# Mutating a minibinder against Bacillus subtilis YqjB

The target was the catalytic domain of YqjB, a putative L,D-transpeptidase from Bacillus subtilis. The site lay mostly across its beta strands and took in a short loop. The binder was a helical miniprotein of 66 residues.

Target sequence: PYVIVNKRTNELAVILDNKVEGVYSVATGKTDDLTPEGEFSVTVKAENPYYRKKNIEGGSPDNPLGARWIGFDAKGTDGRIYGIHGTNREESVGKFVSNGCIRMHNDEVVHLFQTIPVGTRVLIT

Starting binder: GVNYDFSKLKSFEEQAEAAEELRKEVLRRGKSPQARKLRSMPPEFQRAFVLLEMRKNKNAAKLFLQ

Modelled complex:
């Protein structure tokens, strides 16, 4: 499978077997430069991710990463800095509000997590 | 020709087919900055890119084909 993120439209598309499987709303960076553009690979996946910056347990309603973390290797990182993840602020999806990561509605990121394996190519444009 | 105005297409499948038709036409004859961007991306992303652009902008076809 393949994933494309369009920062102009704040939408993510999943491609399976050369067909677009679905389109989902996302939040991206407050400014254009915060969400890296380019082609990356998924390198890390976690259910109920721990939020290390503020020591918030996975599954907590206070955890801003929400239900899933799907990390990719932007800017030479290892998938623990940049990622596609859920949210504890569902109303923020569709807006330019993040610090660079790509936010999805929790139910939708759970579906994406089940659909794409580590190694999936992600194009952010 | 093909209807590229997504407000007039009833289903996701119809939108996806329109995007594929636009993609082919853009690769065949498009000379715009958007067409050059499309050509520069790996083929497996191209259909989805066109679809996402068409969903936002009813003038996407014009911008691609200029």
């Amino acid at each position: 499978p393949y994933v494309i993120v369009n920062k102009r439209t704040n939408e993510l598309a999943v491609i399976l077997d050369n067909k677009v499987e679905g389109v989902y709303s996302v939040a991206t960076g407050k400014t254009d430069d915060l969400t890296p553009e380019g082609e990356f690979s998924v390198t890390v996946k976690a259910e109920n991710p721990y939020y290390r910056k503020k020591n918030i347990e996975g599954g907590s309603p206070d955890n801003p990463l929400g239900a899933r973390w799907i990390g990719f290797d932007a800017k030479g990182t290892d998938g623990r800095i940049y990622g596609i993840h859920g949210t504890n602020r569902e109303e923020s999806v569709g807006k330019f509000v993040s610090n660079g990561c790509i936010r999805m509605h929790n139910d939708e990121v759970v579906h994406l997590f089940q659909t794409i394996p580590v190694g999936t190519r992600v194009l952010i444009t | 020709g093909v209807n590229y105005d997504f407000s007039k297409l009833k289903s996701f499948e119809e939108q996806a087919e329109a995007a594929e038709e636009l993609r082919k036409e853009v690769l065949r004859r498009g000379k715009s900055p958007q067409a050059r961007k499309l050509r520069s991306m790996p083929p497996e992303f191209q259909r989805a890119f066109v679809l996402l652009e068409m969903r936002k902008n009813k003038n996407a076809a014009k911008l691609f084909l200029q």

The target's strands offered nonpolar residues such as I4, I15, V20, V23 and L123, next to a polar patch formed by N6, E11 and the loop residues R8 and T9. The binder's third helix made most of the starting contacts.

Each step tested a mutation on the baseline, meaning the best design so far. All structures and binding effects here were predicted by a model, and experiments might show something different.

## Step 1: F12->W

F12, in the binder's first helix, rested against target V20 and V23. With tryptophan there, the design was less likely to bind, by the model. W12 touched target V20 and E21, while binder K37 ended up near the like charge of target R8. The larger ring may have nudged the binder out of its fit.

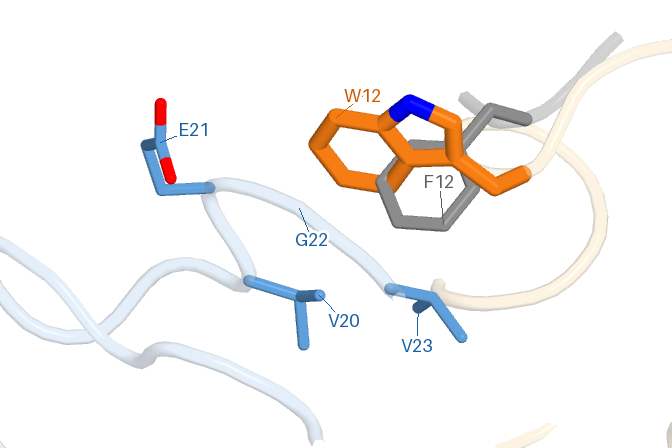
F12->W beside target V20, E21, G22 and V23, with the old side chain in gray, the new one in orange and target residues in blue. Throughout, dashed lines are the polar contacts of just the one model drawn; the text goes by what most predictions agree on, which may be fewer bonds.

## Step 2: K56->L

Binder K56, on the third helix, lay against T9 in the target's loop. The model judged the leucine version far less likely to bind and could not place it reliably. A purely nonpolar side chain was probably a poor match for this polar part of the site.

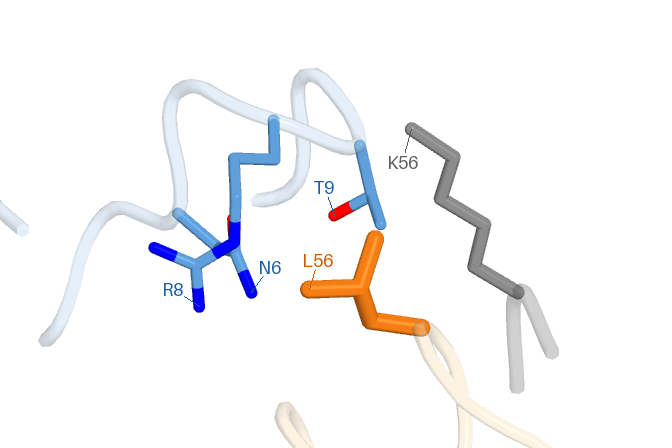
K56->L, shown with target N6, R8 and T9.

## Step 3: F45->R

From the third helix, binder F45 reached target Y2, V3, I4, R121 and L123. Arginine made predicted binding far less likely, and no dependable pose emerged. The mutation presumably took an aromatic anchor out of a largely hydrophobic patch while bringing a positive charge toward target R121.

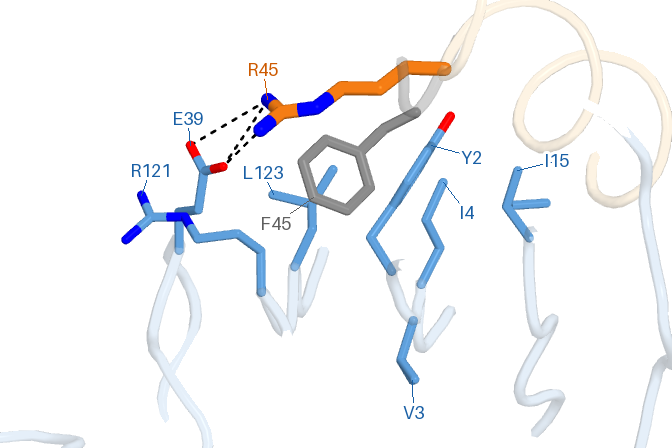
F45->R among target Y2, V3, I4, I15, E39, R121 and L123.

## Step 4: M41->T

M41, in the loop before the binder's third helix, leaned on target L123. Threonine left the design about as likely to bind in the model, and the baseline kept methionine. T41 only grazed target L123, and small contact gains and losses appeared along the third helix. Close packing from this position seemed dispensable.

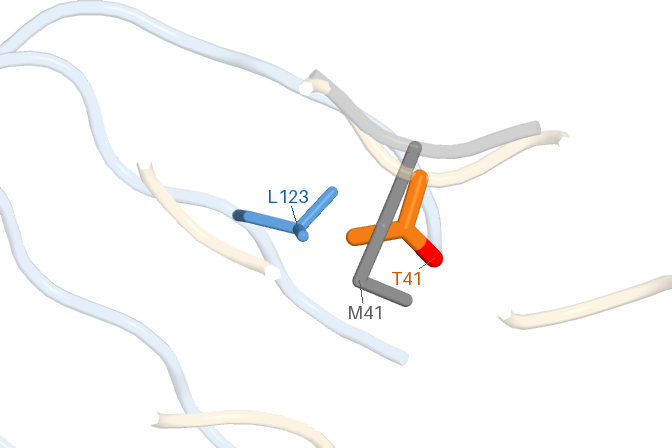
M41->T next to target L123.

## Step 5: R55->V

Binder R55, in the third helix, formed a salt bridge with target E11 and lay against target V23. The valine mutant was far less likely to bind, by the model, and its placement was uncertain. Valine has neither the reach nor the charge for that bridge and is a weaker helix former, any of which could have contributed.

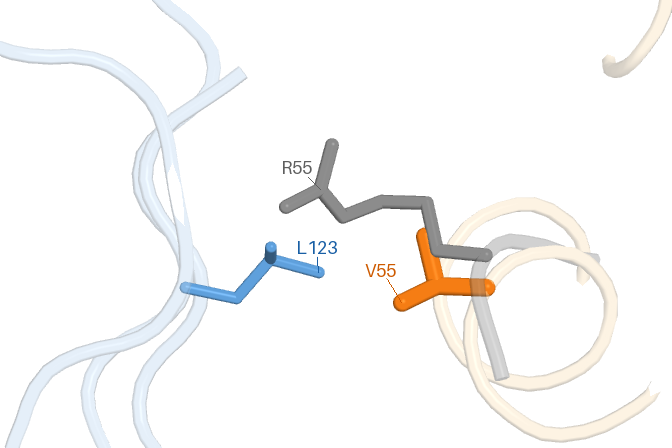
R55->V with target L123, the old binder overlaid on the new pose.

## Step 6: R47->Y

R47, also in the binder's third helix, hydrogen bonded to the backbone of target N18. Tyrosine lowered the modelled likelihood of binding. Y47 settled against target K19 and V20 and bonded to the V20 backbone, and the binder's N-terminus picked up contacts too. However, binder F12 lost target V20, and binder F45 lost target V3 and I4. The new contacts may have come at the expense of more useful hydrophobic packing.

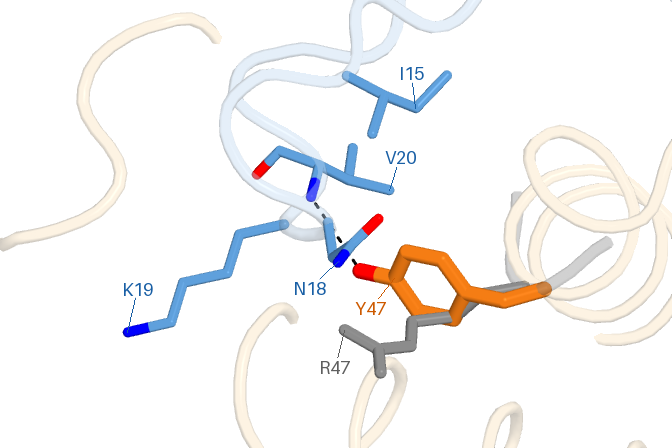
R47->Y alongside target I15, N18, K19 and V20.

## Step 7: M41->I

Binder M41, the loop residue resting on target L123, was next changed to isoleucine. This design came out less likely to bind in the model. I41 merely brushed target L123 and T125, and binder F45 slipped off target V3 and I4. Threonine, also beta-branched, had been tolerated, so isoleucine's extra bulk may have been the difficulty.

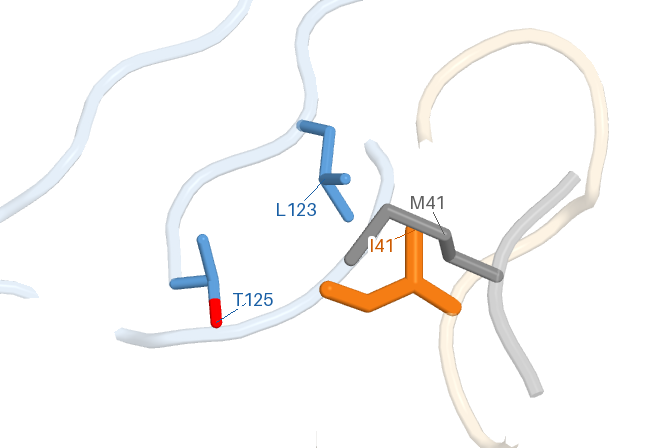
M41->I near target L123 and T125.

## Step 8: P42->K

P42, in the same binder loop, made only glancing contact with target E39. By the model, lysine left the chance of binding essentially unchanged, so it was not kept. K42 formed a salt bridge with target E39 but also sat near positively charged target R121, and binder M41 and F45 lost some packing. The gains and costs plausibly cancelled.

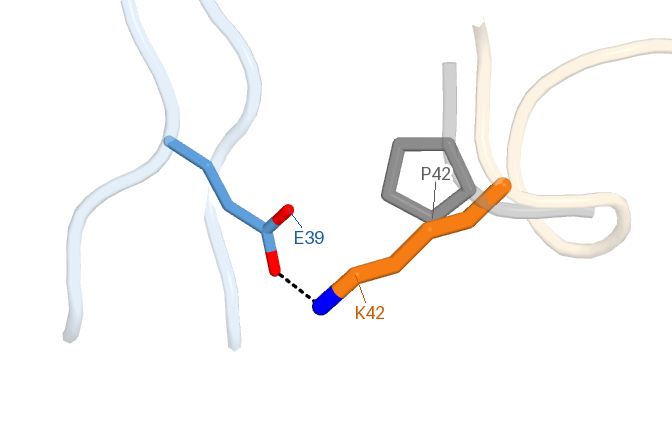
P42->K with target E39.

## Step 9: E44->V

Binder E44, early in the third helix, sat against target Y2. Swapping in valine made the design less likely to bind, according to the model. V44 still touched Y2, but its binder neighbor F45 lost target V3 and R121. A short, branched side chain may have suited this helical position less well than a long, polar one.

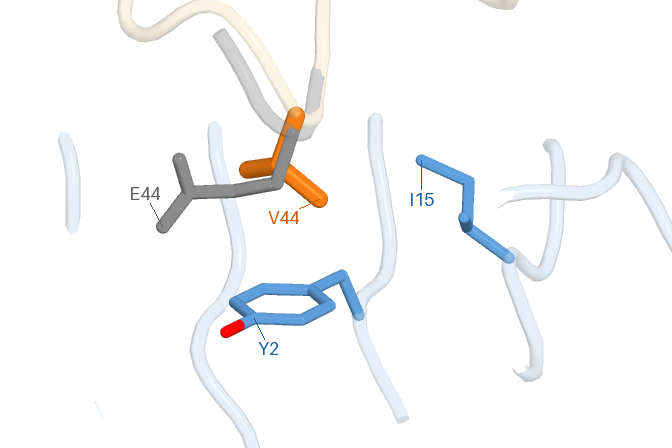
E44->V beside target Y2 and I15.

## Step 10: K37->R

K37, in the binder's second helix, donated a hydrogen bond to target T125. Predicted binding became less likely with arginine. R37 kept the bond but lay close to target R8, so repulsion between the two positive groups was a reasonable explanation.

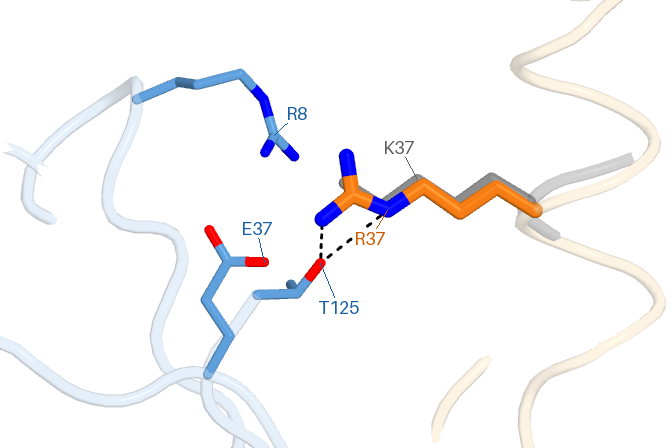
K37->R, shown with target R8, E37 and T125.

## Step 11: A48->E

Binder A48 pointed its methyl group from the third helix toward target I15. The model rated the glutamate mutant far less likely to bind and found no convincing arrangement for the pair. There was probably too little room for a larger side chain, and burying a charge against isoleucine would have been costly.

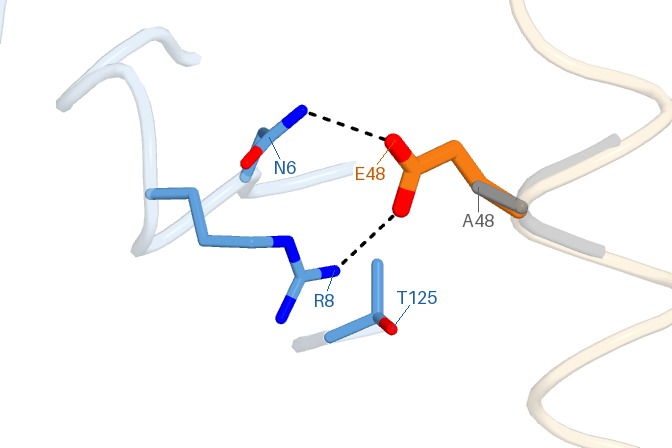
A48->E with target N6, R8 and T125, the old binder superimposed on the new pose.

## Step 12: R47->T

Threonine replaced binder R47, which had bonded to the backbone of target N18. The design was more likely to bind, by the model, and became the baseline. T47 made no lasting contact with the target, so the contacts did not explain the gain. Given the tyrosine result, a small side chain may simply have interfered less with the helix's fit.

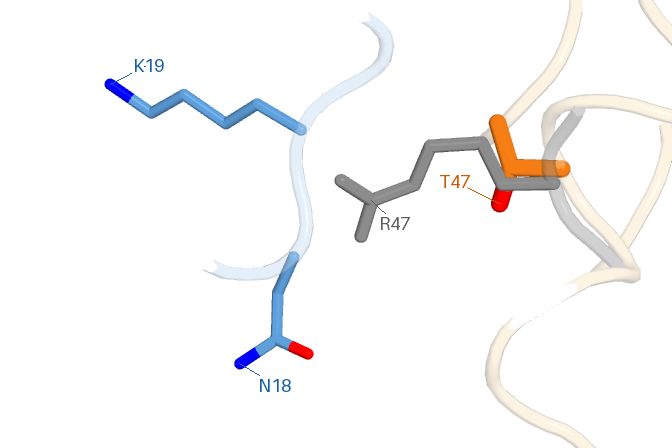
R47->T near target N18 and K19.

## Step 13: E44->Q

On the baseline carrying T47, binder E44 still rested on target Y2. Glutamine made binding slightly more likely in the model and was carried forward. Q44 held the same contact. Unlike valine, it preserved glutamate's length and polarity while removing the charge, which may have suited the neighboring aromatic ring a little better.

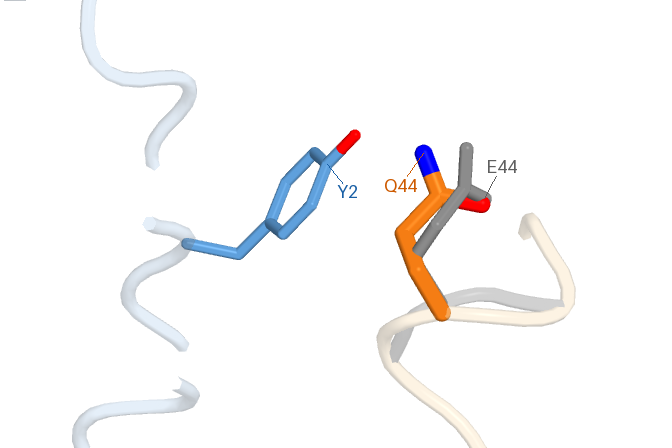
E44->Q next to target Y2.

## Step 14: R55->H

Histidine was tried in place of binder R55, which paired with target E11 and touched target V23. The model found this design less likely to bind. H55 lay against E11 and hydrogen bonded to it, but the salt bridge and the V23 contact were gone. A shorter, mostly neutral side chain apparently did only part of arginine's job.

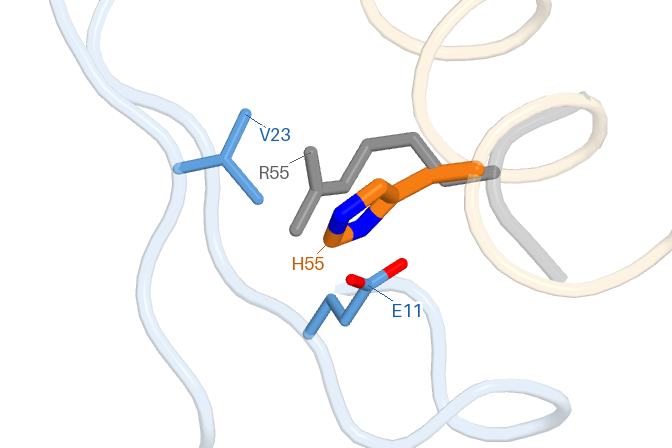
R55->H with target E11 and V23.

## Step 15: R55->I

The same binder arginine, with its links to target E11 and V23, was then mutated to isoleucine. The predicted likelihood of binding fell sharply. The binder took a different pose, in which I55 touched target T125 and made a backbone hydrogen bond with target R8. Together with the valine result, this suggested that a polar link to target E11 helped hold the helix in position.

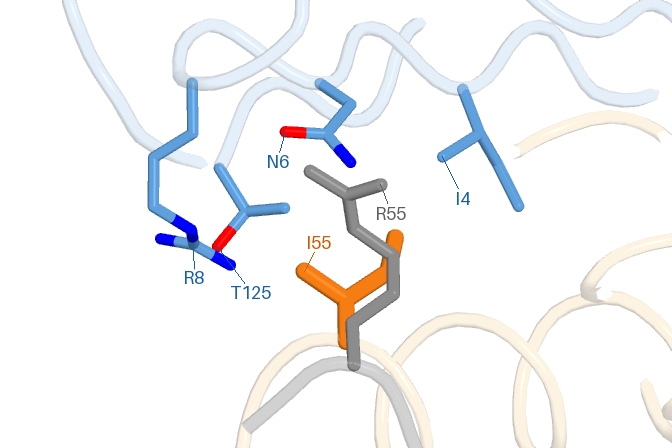
R55->I with target I4, N6, R8 and T125, the old binder laid over the new pose.

## Step 16: K56->N

In this baseline, binder K56 touched both target T9 and E11. An asparagine version was about equally likely to bind, by the model, and lysine stayed. N56 kept the T9 contact and hydrogen bonded to E11. Set beside the leucine result, this implied that polarity mattered more here than positive charge.

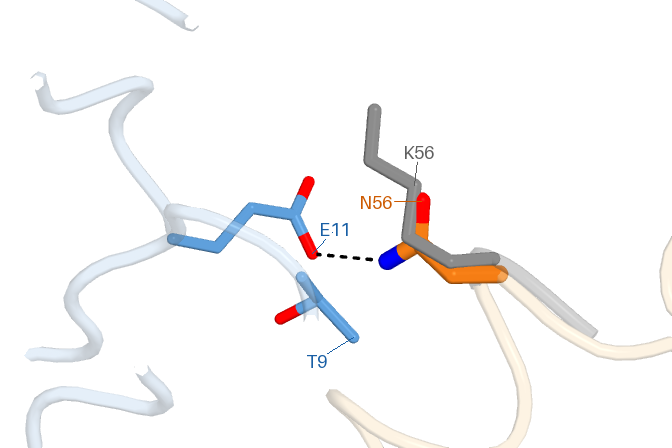
K56->N beside target T9 and E11.

## Step 17: E53->Q

Binder E53, on the third helix, made a hydrogen bond to target N6 and a salt bridge with target R8. With glutamine, the model considered binding less likely. Q53 retained the N6 bond but lost the bridge. Because the two side chains are nearly the same shape, the missing negative charge was the probable cause.

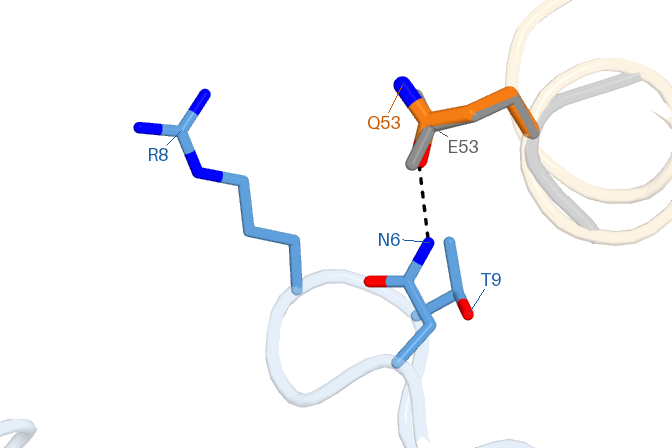
E53->Q among target N6, R8 and T9.

## Step 18: Q15->R

Q15, in the binder's first helix, had no consistent contact with the target. Arginine there made the design more likely to bind, by the model, and joined the baseline. R15 had no stable target contact either. Elsewhere, binder K56 gained a salt bridge with target E11, and binder F12 lost target V23. The benefit may have been indirect, through a small shift in pose or the added positive charge, but the contacts did not settle the cause.

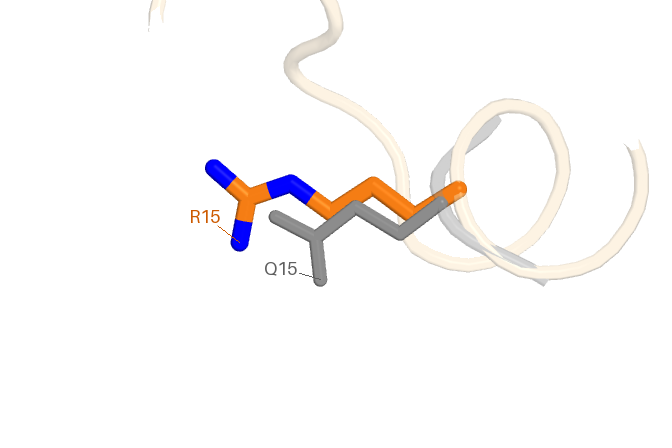
Q15->R, with no target residue near enough to be drawn.

## The final design: Q15->R + E44->Q + R47->T

The best design carried these three mutations. By the model, it was far more likely to bind than the starting binder, and its interface was predicted with confidence.

Final binder: GVNYDFSKLKSFEERAEAAEELRKEVLRRGKSPQARKLRSMPPQFQTAFVLLEMRKNKNAAKLFLQ

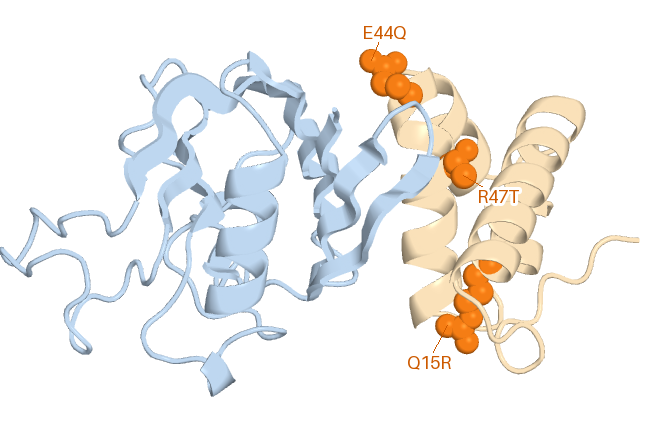
The whole final complex, with the target in pale blue, the binder in pale orange and the side chains from Q15->R + E44->Q + R47->T as orange spheres.

## What this target wanted from a binder

The predictions favored a helix with a hydrophobic face laid across the target's strands. Binder F45 supplied an aromatic ring near target Y2, I4 and L123, and the small binder A48 fitted against target I15. A long, charged replacement at either position was heavily penalized. Binder F49, L51 and L52 extended this face, though they were never mutated. At binder position 12, beside target V20, phenylalanine was preferred to tryptophan.

At the polar patch, the model favored complementary charges: binder E53 opposite target R8, and binder R55 opposite target E11. Binder position 56 accepted lysine or asparagine. The nonpolar residues tried at 55 and 56 were among the clearest things to avoid, and arginine at binder position 37, near target R8, carried a smaller cost.

Elsewhere on the binder, the predictions favored a small threonine at 47, arginine at 15 and, slightly, glutamine at 44, while disfavoring isoleucine at 41, valine at 44 and tyrosine at 47. Extra contacts alone were a poor guide to predicted binding: none of the three retained side chains gained a steady target contact of its own, and all three left the hydrophobic face of the third helix and its salt bridges in place.